Designing a small helical binder for an LprI family protein

The target, a lysozyme inhibitor LprI family protein from Xanthomonas, posed a problem of mixed chemistry. Its site was built mostly from helices on which small or nonpolar residues lay among acids, amides and hydroxyl groups. A binder had to cover nonpolar surface while finding partners for any polar groups that it took away from water.

Target sequence, possibly a single domain of the protein: MPALSVLLQGRFEGMPGEGAYNGDYVACQKQARGAIEHAACVSQEETVQDRRLNKAYKQLLTSLKADGRAKLVDAQRAWLLSRTKDGNLEAVIYGDSQPENIESAEAAMLRLSARADQLEKYLALIN

Starting sequence of the 77-residue minibinder: SLIEGIPKLLKLLVEHKKNPKGNEKIIKLFRDLIKEAKKEKDQQFVNRTKFLIRHVLESDYKFSEKERKQLKEILAQ

Folding the sequences together gives this model.
């Protein structure tokens, strides 16, 4: 499916940091042959981005004072709720075809990547 | 967790193509992931997991008729 490849390329230009855009995921997808290998690339990167997110969140928790820490916890709870609701909306929007399932999974992974980027930026600003 | 479960499942499916083993483990993982995704009200993960079950049923993986019935039962959930 050429649409997935084009969308990834256009989205990744100019993005900073070590997010999903930094080569391993893109290389995985370029080598992938068929739906299972594409899904595997997404799932592996999703694991990486989840780890990035959780690490940055924990580091922010230890670096902030009590008031800032409370605001971070509140913001993260709101983000987690939004993530679940976006996923459920996407379950309606995307169809059941193989390319649509892969695109839905990628949307979920990119959401984690974007939040990890955001939290890492915050951490850099307060250190 | 759900995020860790899908890569594990995909690894088992890739290995099954090379060496058809672990059918009971694969079926159990499918079942467990569907249960957990429904518990978390994560319909997107339910859909991702059911897609893989359909792929297994429509491809040349070596599952017995009894095992294929178990997979179809999970799909119905």
């Amino acid at each position: 499916m050429p649409a997935l490849s084009v969308l990834l390329q256009g989205r990744f230009e100019g993005m900073p940091g070590e997010g999903a855009y930094n080569g391993d995921y893109v290389a995985c997808q370029k080598q992938a042959r068929g739906a299972i290998e594409h899904a595997a690339c997404v799932s592996q990167e999703e694991t990486v981005q989840d780890r990035r997110l959780n690490k940055a969140y924990k580091q922010l928790l230890t670096s902030l004072k009590a008031d800032g820490r409370a605001k971070l916890v509140d913001a993260q709870r709101a983000w987690l709720l939004s993530r679940t609701k976006d996923g459920n909306l996407e379950a309606v929007i995307y169809g059941d075809s193989q390319p649509e399932n892969i695109e839905s999974a990628e949307a979920a992974m990119l959401r984690l990547s974007a939040r990890a980027d955001q939290l890492e930026k915050y951490l850099a600003l307060i250190n | 967790s759900l995020i860790e479960g899908i890569p594990k499942l995909l690894k088992l499916l890739v290995e099954h193509k090379k060496n058809p083993k672990g059918n009971e483990k694969i079926i159990k993982l499918f079942r467990d992931l569907i249960k957990e995704a429904k518990k978390e009200k994560d319909q997107q993960f339910v859909n991702r997991t059911k897609f893989l079950i359909r792929h297994v049923l429509e491809s040349d993986y070596k599952f017995s008729e009894k095992e294929r019935k178990q997979l179809k039962e999970i799909l119905a959930q």

Every structure and binding outcome below came from computation rather than experiment. Each step was made from the best design so far and compared with it.

Step 1. Binder arginine 48 was changed to glutamate. Arg48, on the third helix, had formed a salt bridge with target Glu46 and rested against target Ala105. I would call this replacement a heavy loser for predicted binding. The variant could not be placed reliably on the target, and it was discarded. Reversing the charge probably turned an attraction to Glu46 into a repulsion.

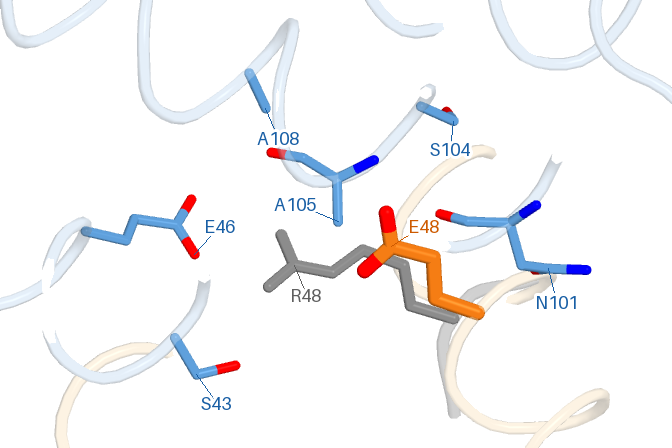
Arginine 48 to glutamate is overlaid on the earlier design's pose near target Glu46 and Ala105, with the old side chain gray, the new one orange and target residues blue. Here and below, any dashes link polar atoms that lie close in one sampled model; the description keeps to bonds found in a majority of the models.

Step 2. Binder lysine 41 was changed to glutamine. This loop residue had made a backbone hydrogen bond to target Asn88. The variant's predicted affinity was seemingly about the same as that of the starting design, which was retained. Gln41 made the same bond, as might be expected of a contact that used the main chain.

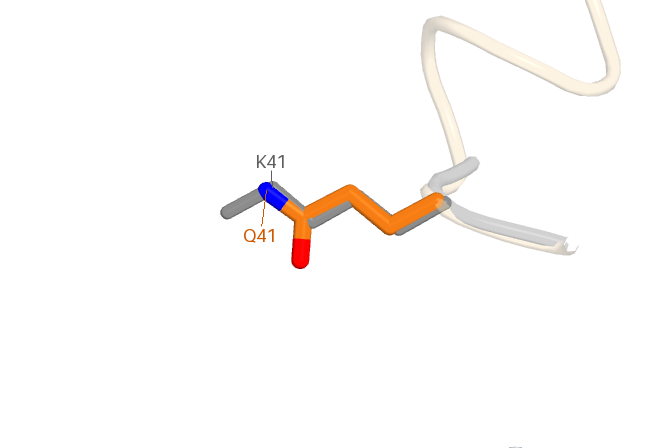
Lysine 41 to glutamine is shown with no target residue near enough to be drawn.

Step 3. Binder leucine 10 was changed to lysine. From the first helix, Leu10 had lain against target Ile36, Ala39 and Ala40. The replacement made predicted binding far weaker and was dropped. No dependable structure of the complex emerged. These nonpolar target side chains offered nothing to compensate a charged amine for its lost water, which was the likely difficulty.

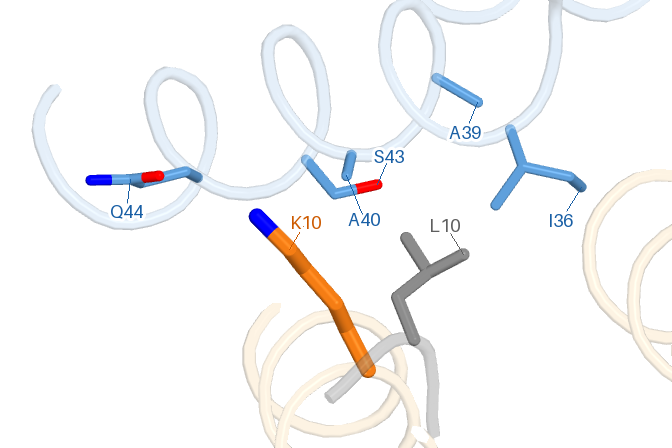
Leucine 10 to lysine is shown beside target Ile36, Ala39 and Ala40.

Step 4. Binder arginine 48 and phenylalanine 51 were both changed to tyrosine. Arg48 had paired with target Glu46, while Phe51, a turn further along the helix, had leaned on target Gln98 and Asn101. With these replacements, the binder was predicted to grip the target worse, and neither was kept. Its position on the target was uncertain. Tyrosine could not supply the charge for a salt bridge, a plausible cause, although the effects of the two changes could not be separated.

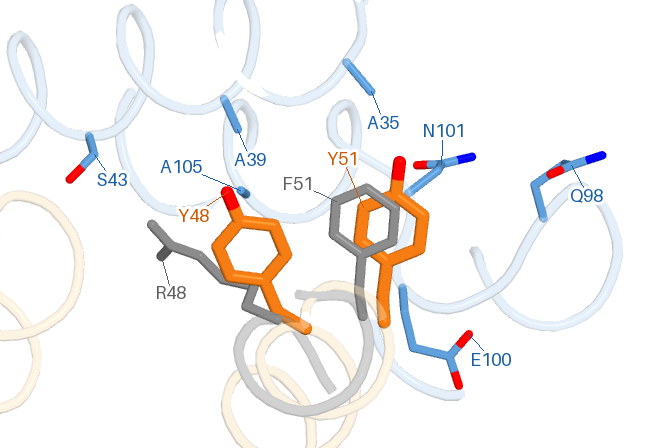
Arginine 48 to tyrosine and phenylalanine 51 to tyrosine are shown among target Ser43, Gln98, Asn101 and Ala105.

Step 5. Binder leucine 10 was changed to arginine, and aspartate 42 to tryptophan. Leu10 had covered the nonpolar patch around target Ala39, whereas Asp42, in a loop, had only grazed target Asn88. In this variant, the modelled hold on the target was far weaker, so it was set aside. No trustworthy arrangement of the two proteins was found. As in step 3, a charge at position 10 was suspect, but the bulky tryptophan may also have contributed.

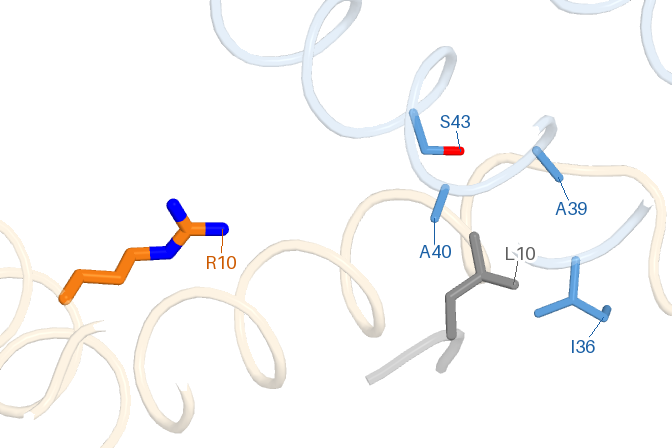
Leucine 10 to arginine is overlaid on the earlier design's pose beside target Ile36, Ala39 and Ala40.

Step 6. Binder glutamine 44 was changed to histidine. Gln44, on the third helix, had sat against target Gly87 and hydrogen bonded to target Glu90 and to both the side chain and backbone of target Ser104. I would call this replacement a loser for predicted binding, and it was not adopted. His44 preserved the Gly87 contact and the bonds to Ser104, and also pressed against that serine, but it lost the bond to Glu90. A rigid ring apparently could not reach all the partners served by a flexible amide.

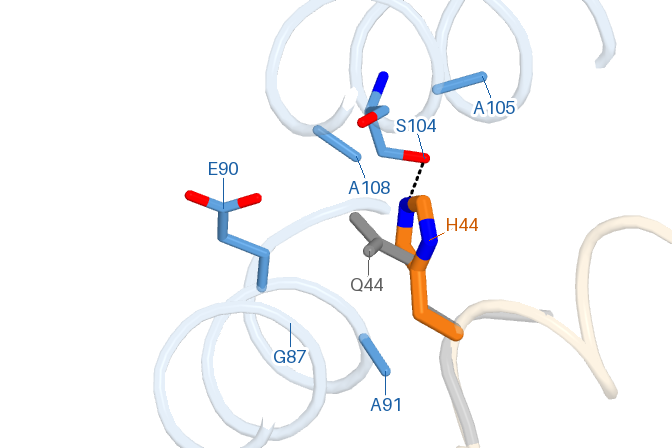
Glutamine 44 to histidine is shown with target Gly87, Glu90 and Ser104.

Step 7. Binder glutamine 44 was changed to tyrosine, again altering the residue that linked target Glu90 and Ser104. The computed affinity was seemingly far lower than that of the best design so far, and glutamine stayed. The variant had no well-defined placement. The larger ring probably fitted poorly so close to the target helix at Gly87 and could not reproduce the amide's hydrogen bonds.

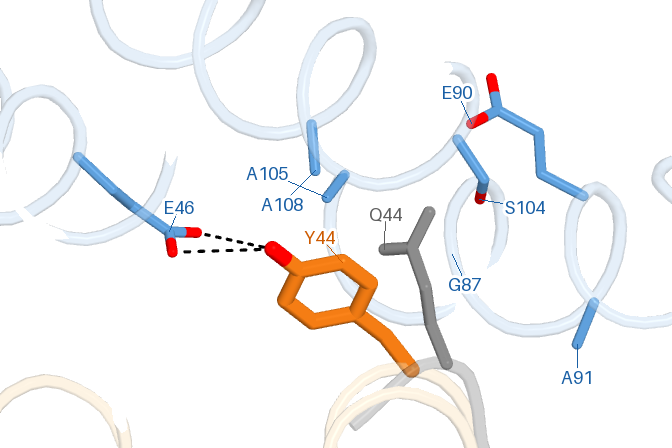
Glutamine 44 to tyrosine is shown among target Gly87, Glu90, Ala91 and Ser104.

Step 8. Binder phenylalanine 51 was changed to glycine. Its ring had rested on target Gln98 and Asn101. The replacement made predicted binding stronger, and this variant became the best design so far. Gly51 hardly reached either residue, but contacts appeared elsewhere: binder Leu13 met target Ile36, binder Gln44 settled against target Ser104, and binder Asn47 gained a backbone hydrogen bond with target Asn101. Removing a nonpolar ring from between polar neighbors may have let the binder seat itself more favorably, outweighing glycine's usual cost to a helix.

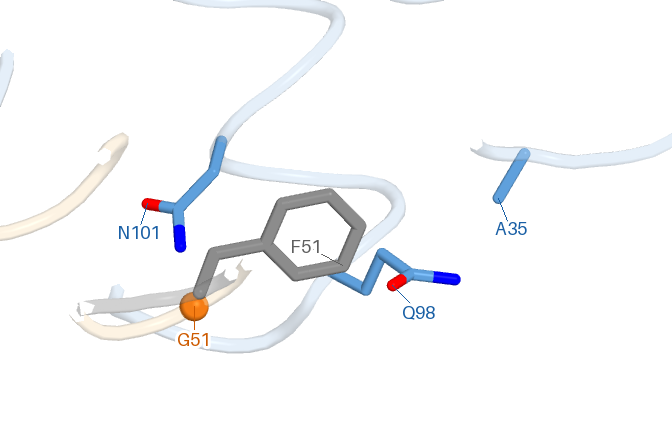
Phenylalanine 51 to glycine is shown opposite target Ala35, Gln98 and Asn101.

Step 9. Binder isoleucine 3 was changed to glycine, and glutamine 43 to valine. Ile3, on the first helix, had lain across target Glu46, Thr47 and Asp50. Gln43, on the third, had touched target Ala91 and made a backbone hydrogen bond to target Asn88. With these replacements, the binder was predicted to grip far worse, and both were rejected. The complex could not be modelled with confidence. Glycine removed a packing side chain and valine brought branching close to the backbone, so either or both could have been responsible.

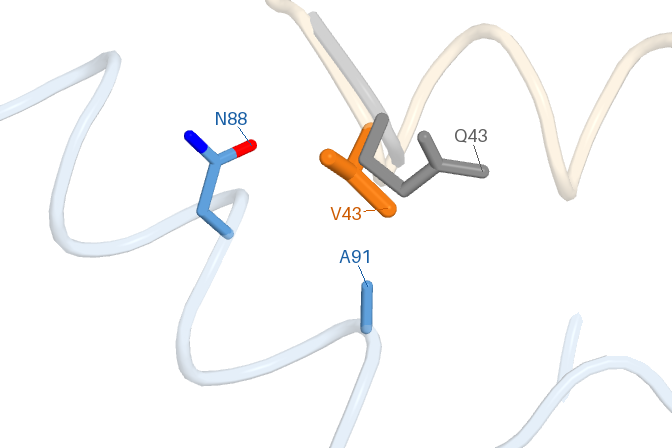
Glutamine 43 to valine is shown next to target Asn88 and Ala91.

Step 10. Binder isoleucine 6 was changed to methionine. By this stage Ile6, on the first helix, only brushed target Ser43 and Glu46. In the methionine variant, the predicted hold on the target was far stronger, and the replacement was carried forward with Gly51. Yet Met6 made only marginal contact with Ser43, and binder Leu10 no longer packed against target Ile36. The contacts did not explain the gain.

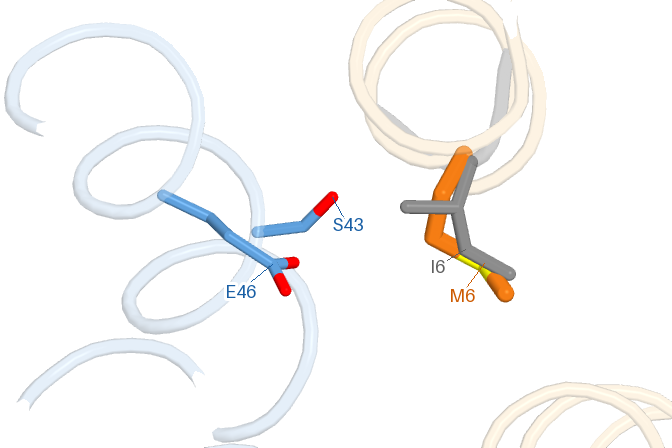
Isoleucine 6 to methionine is shown near target Ser43 and Glu46.

Step 11. Binder arginine 48 was changed to lysine. Arg48 still bridged to target Glu46 and touched target Ala105. I would call this replacement a heavy loser for modelled binding, and arginine was retained. Lys48 scarcely reached either partner. Binder Val14 and His55 gained contacts with target Glu37 and Pro99, respectively, but binder Leu13 left target Ile36, and a salt bridge between binder Arg54 and target Asp96 disappeared. Positive charge alone was evidently insufficient. Arginine's longer reach and broad guanidinium group probably mattered, consistent with steps 1 and 4.

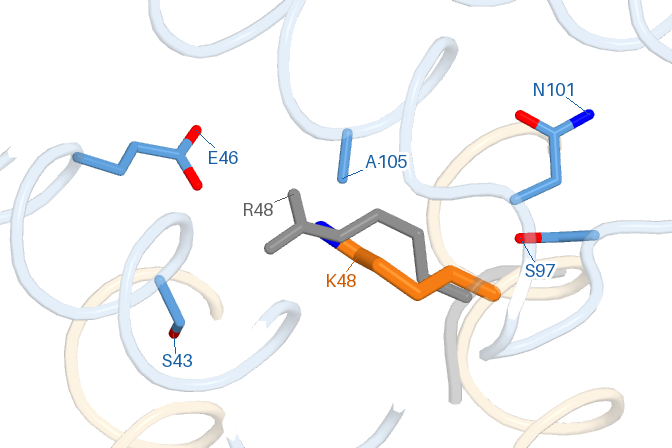
Arginine 48 to lysine is shown with target Glu46, Asn101 and Ala105.

Step 12. Binder isoleucine 3 was changed to serine. Ile3 had been in contact with target Glu46, Thr47 and Asp50. The variant's predicted affinity was seemingly lower, so it was not kept. Ser3 only skimmed Thr47 and Asp50. Polar residues also have carbon atoms to pack against, and serine, like glycine in step 9, was probably too small to cover them.

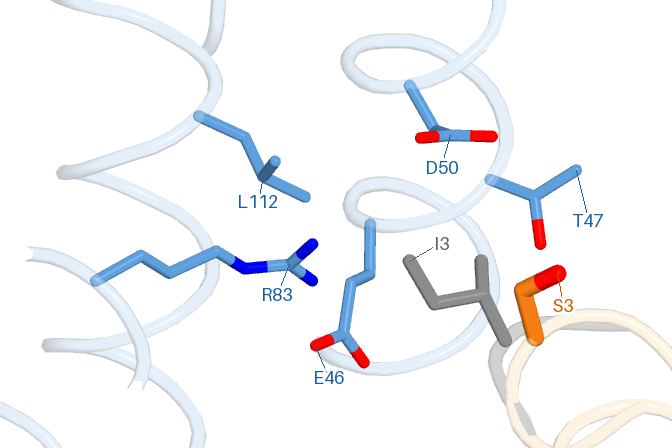
Isoleucine 3 to serine is shown facing target Glu46, Thr47 and Asp50.

Step 13. Binder lysine 41 was changed to threonine, and glycine 51 to histidine. Lys41 had bonded through its backbone to target Asn88, and Gly51 had lain just within reach of target Gln98 and Asn101. The pair made predicted binding little different and was not adopted. Thr41 kept the backbone bond, while His51 packed against Gln98 and Asn101 and hydrogen bonded to the backbone of target Asp96. Position 51 therefore seemed able to accept a ring with a suitable polar partner, although opposing effects of the two replacements could not be excluded.

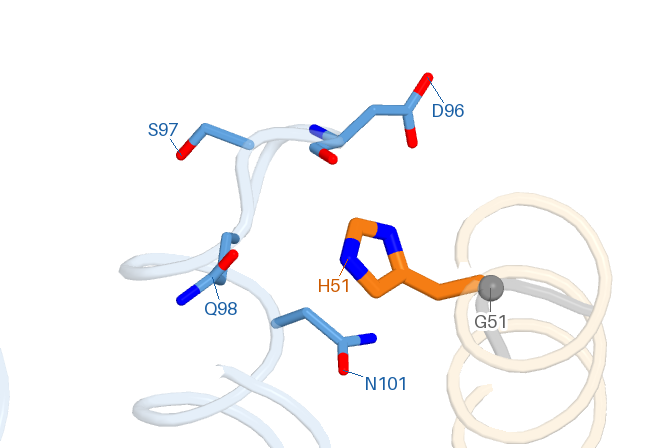
Glycine 51 to histidine is shown among target Asp96, Gln98 and Asn101.

Step 14. Binder glutamate 4 was changed to aspartate. Glu4, on the first helix, had made no persistent contact with the target. With this replacement, the binder was predicted to grip about the same, and glutamate stayed. Asp4 likewise found no lasting partner, so shortening the acid presumably left the interface undisturbed.

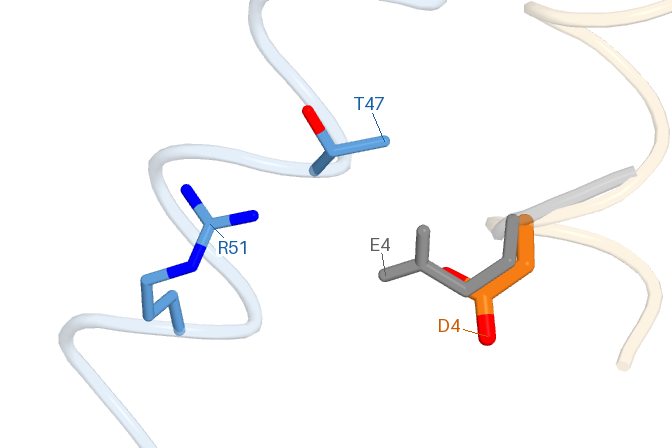
Glutamate 4 to aspartate is shown with target Thr47 and Arg51.

Step 15. Binder tyrosine 61 was changed to tryptophan. This loop residue had lightly touched target Ile36. In the variant, the computed hold on the target was essentially unchanged, and tyrosine was retained. Trp61 did pack against Ile36, but the added contact, perhaps because it lay at the rim of the interface, brought no clear benefit.

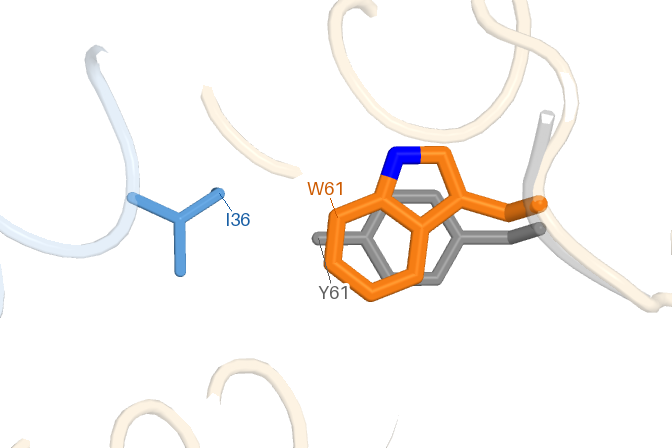
Tyrosine 61 to tryptophan is shown beside target Ile36.

Step 16. Binder lysine 41 was changed to glutamine, and histidine 55 to valine. Lys41 had made its backbone bond to target Asn88, and His55, on the third helix, had rested on target Ile36. I would call this pair a winner for predicted binding, and both replacements were kept. Gln41 preserved the bond, while Val55 contacted target Ala35 and Gln98 as well as Ile36. A compact hydrocarbon plausibly suited this largely nonpolar spot. The neutral result of step 2 pointed toward valine as the cause, but that comparison used an earlier design, and Val55 was never tried alone.

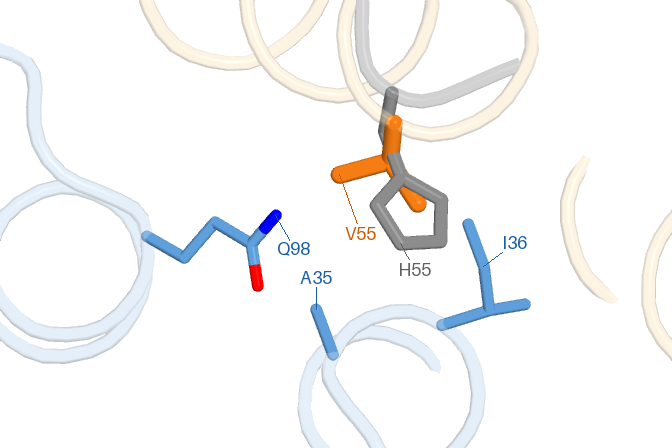
Histidine 55 to valine is shown against target Ala35, Ile36 and Gln98.

The best design overall came from step 16 and carried Met6, Gln41, Gly51 and Val55. It was predicted to bind far better than the starting design, and its interface was modelled with confidence.

Final sequence: SLIEGMPKLLKLLVEHKKNPKGNEKIIKLFRDLIKEAKKEQDQQFVNRTKGLIRVVLESDYKFSEKERKQLKEILAQ

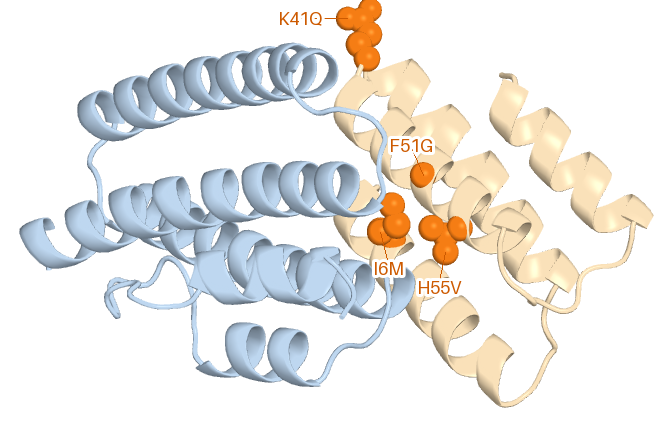
The whole final complex is shown with the target pale blue, the binder pale orange and the side chains that differ from the start as orange spheres.

The predictions favored two precise polar interactions on the binder's third helix: Arg48 paired with target Glu46, and Gln44 bonded to target Glu90 and Ser104. Around these, they favored nonpolar side chains, with binder Ile3 across target Glu46, Thr47 and Asp50, Leu10 on target Ala39 and Ala40, and Leu13 and Val55 on target Ile36. Binder positions 41 and 43 made backbone bonds to target Asn88, and position 41 tolerated several polar side chains. Glycine was preferred to phenylalanine at binder position 51, where histidine also appeared acceptable, and methionine was preferred to isoleucine at position 6 for reasons that remained unclear. The changes to avoid, on these predictions, were a positive charge at binder position 10, a very small residue at position 3, a ring at position 44, and the loss of Arg48, even to lysine.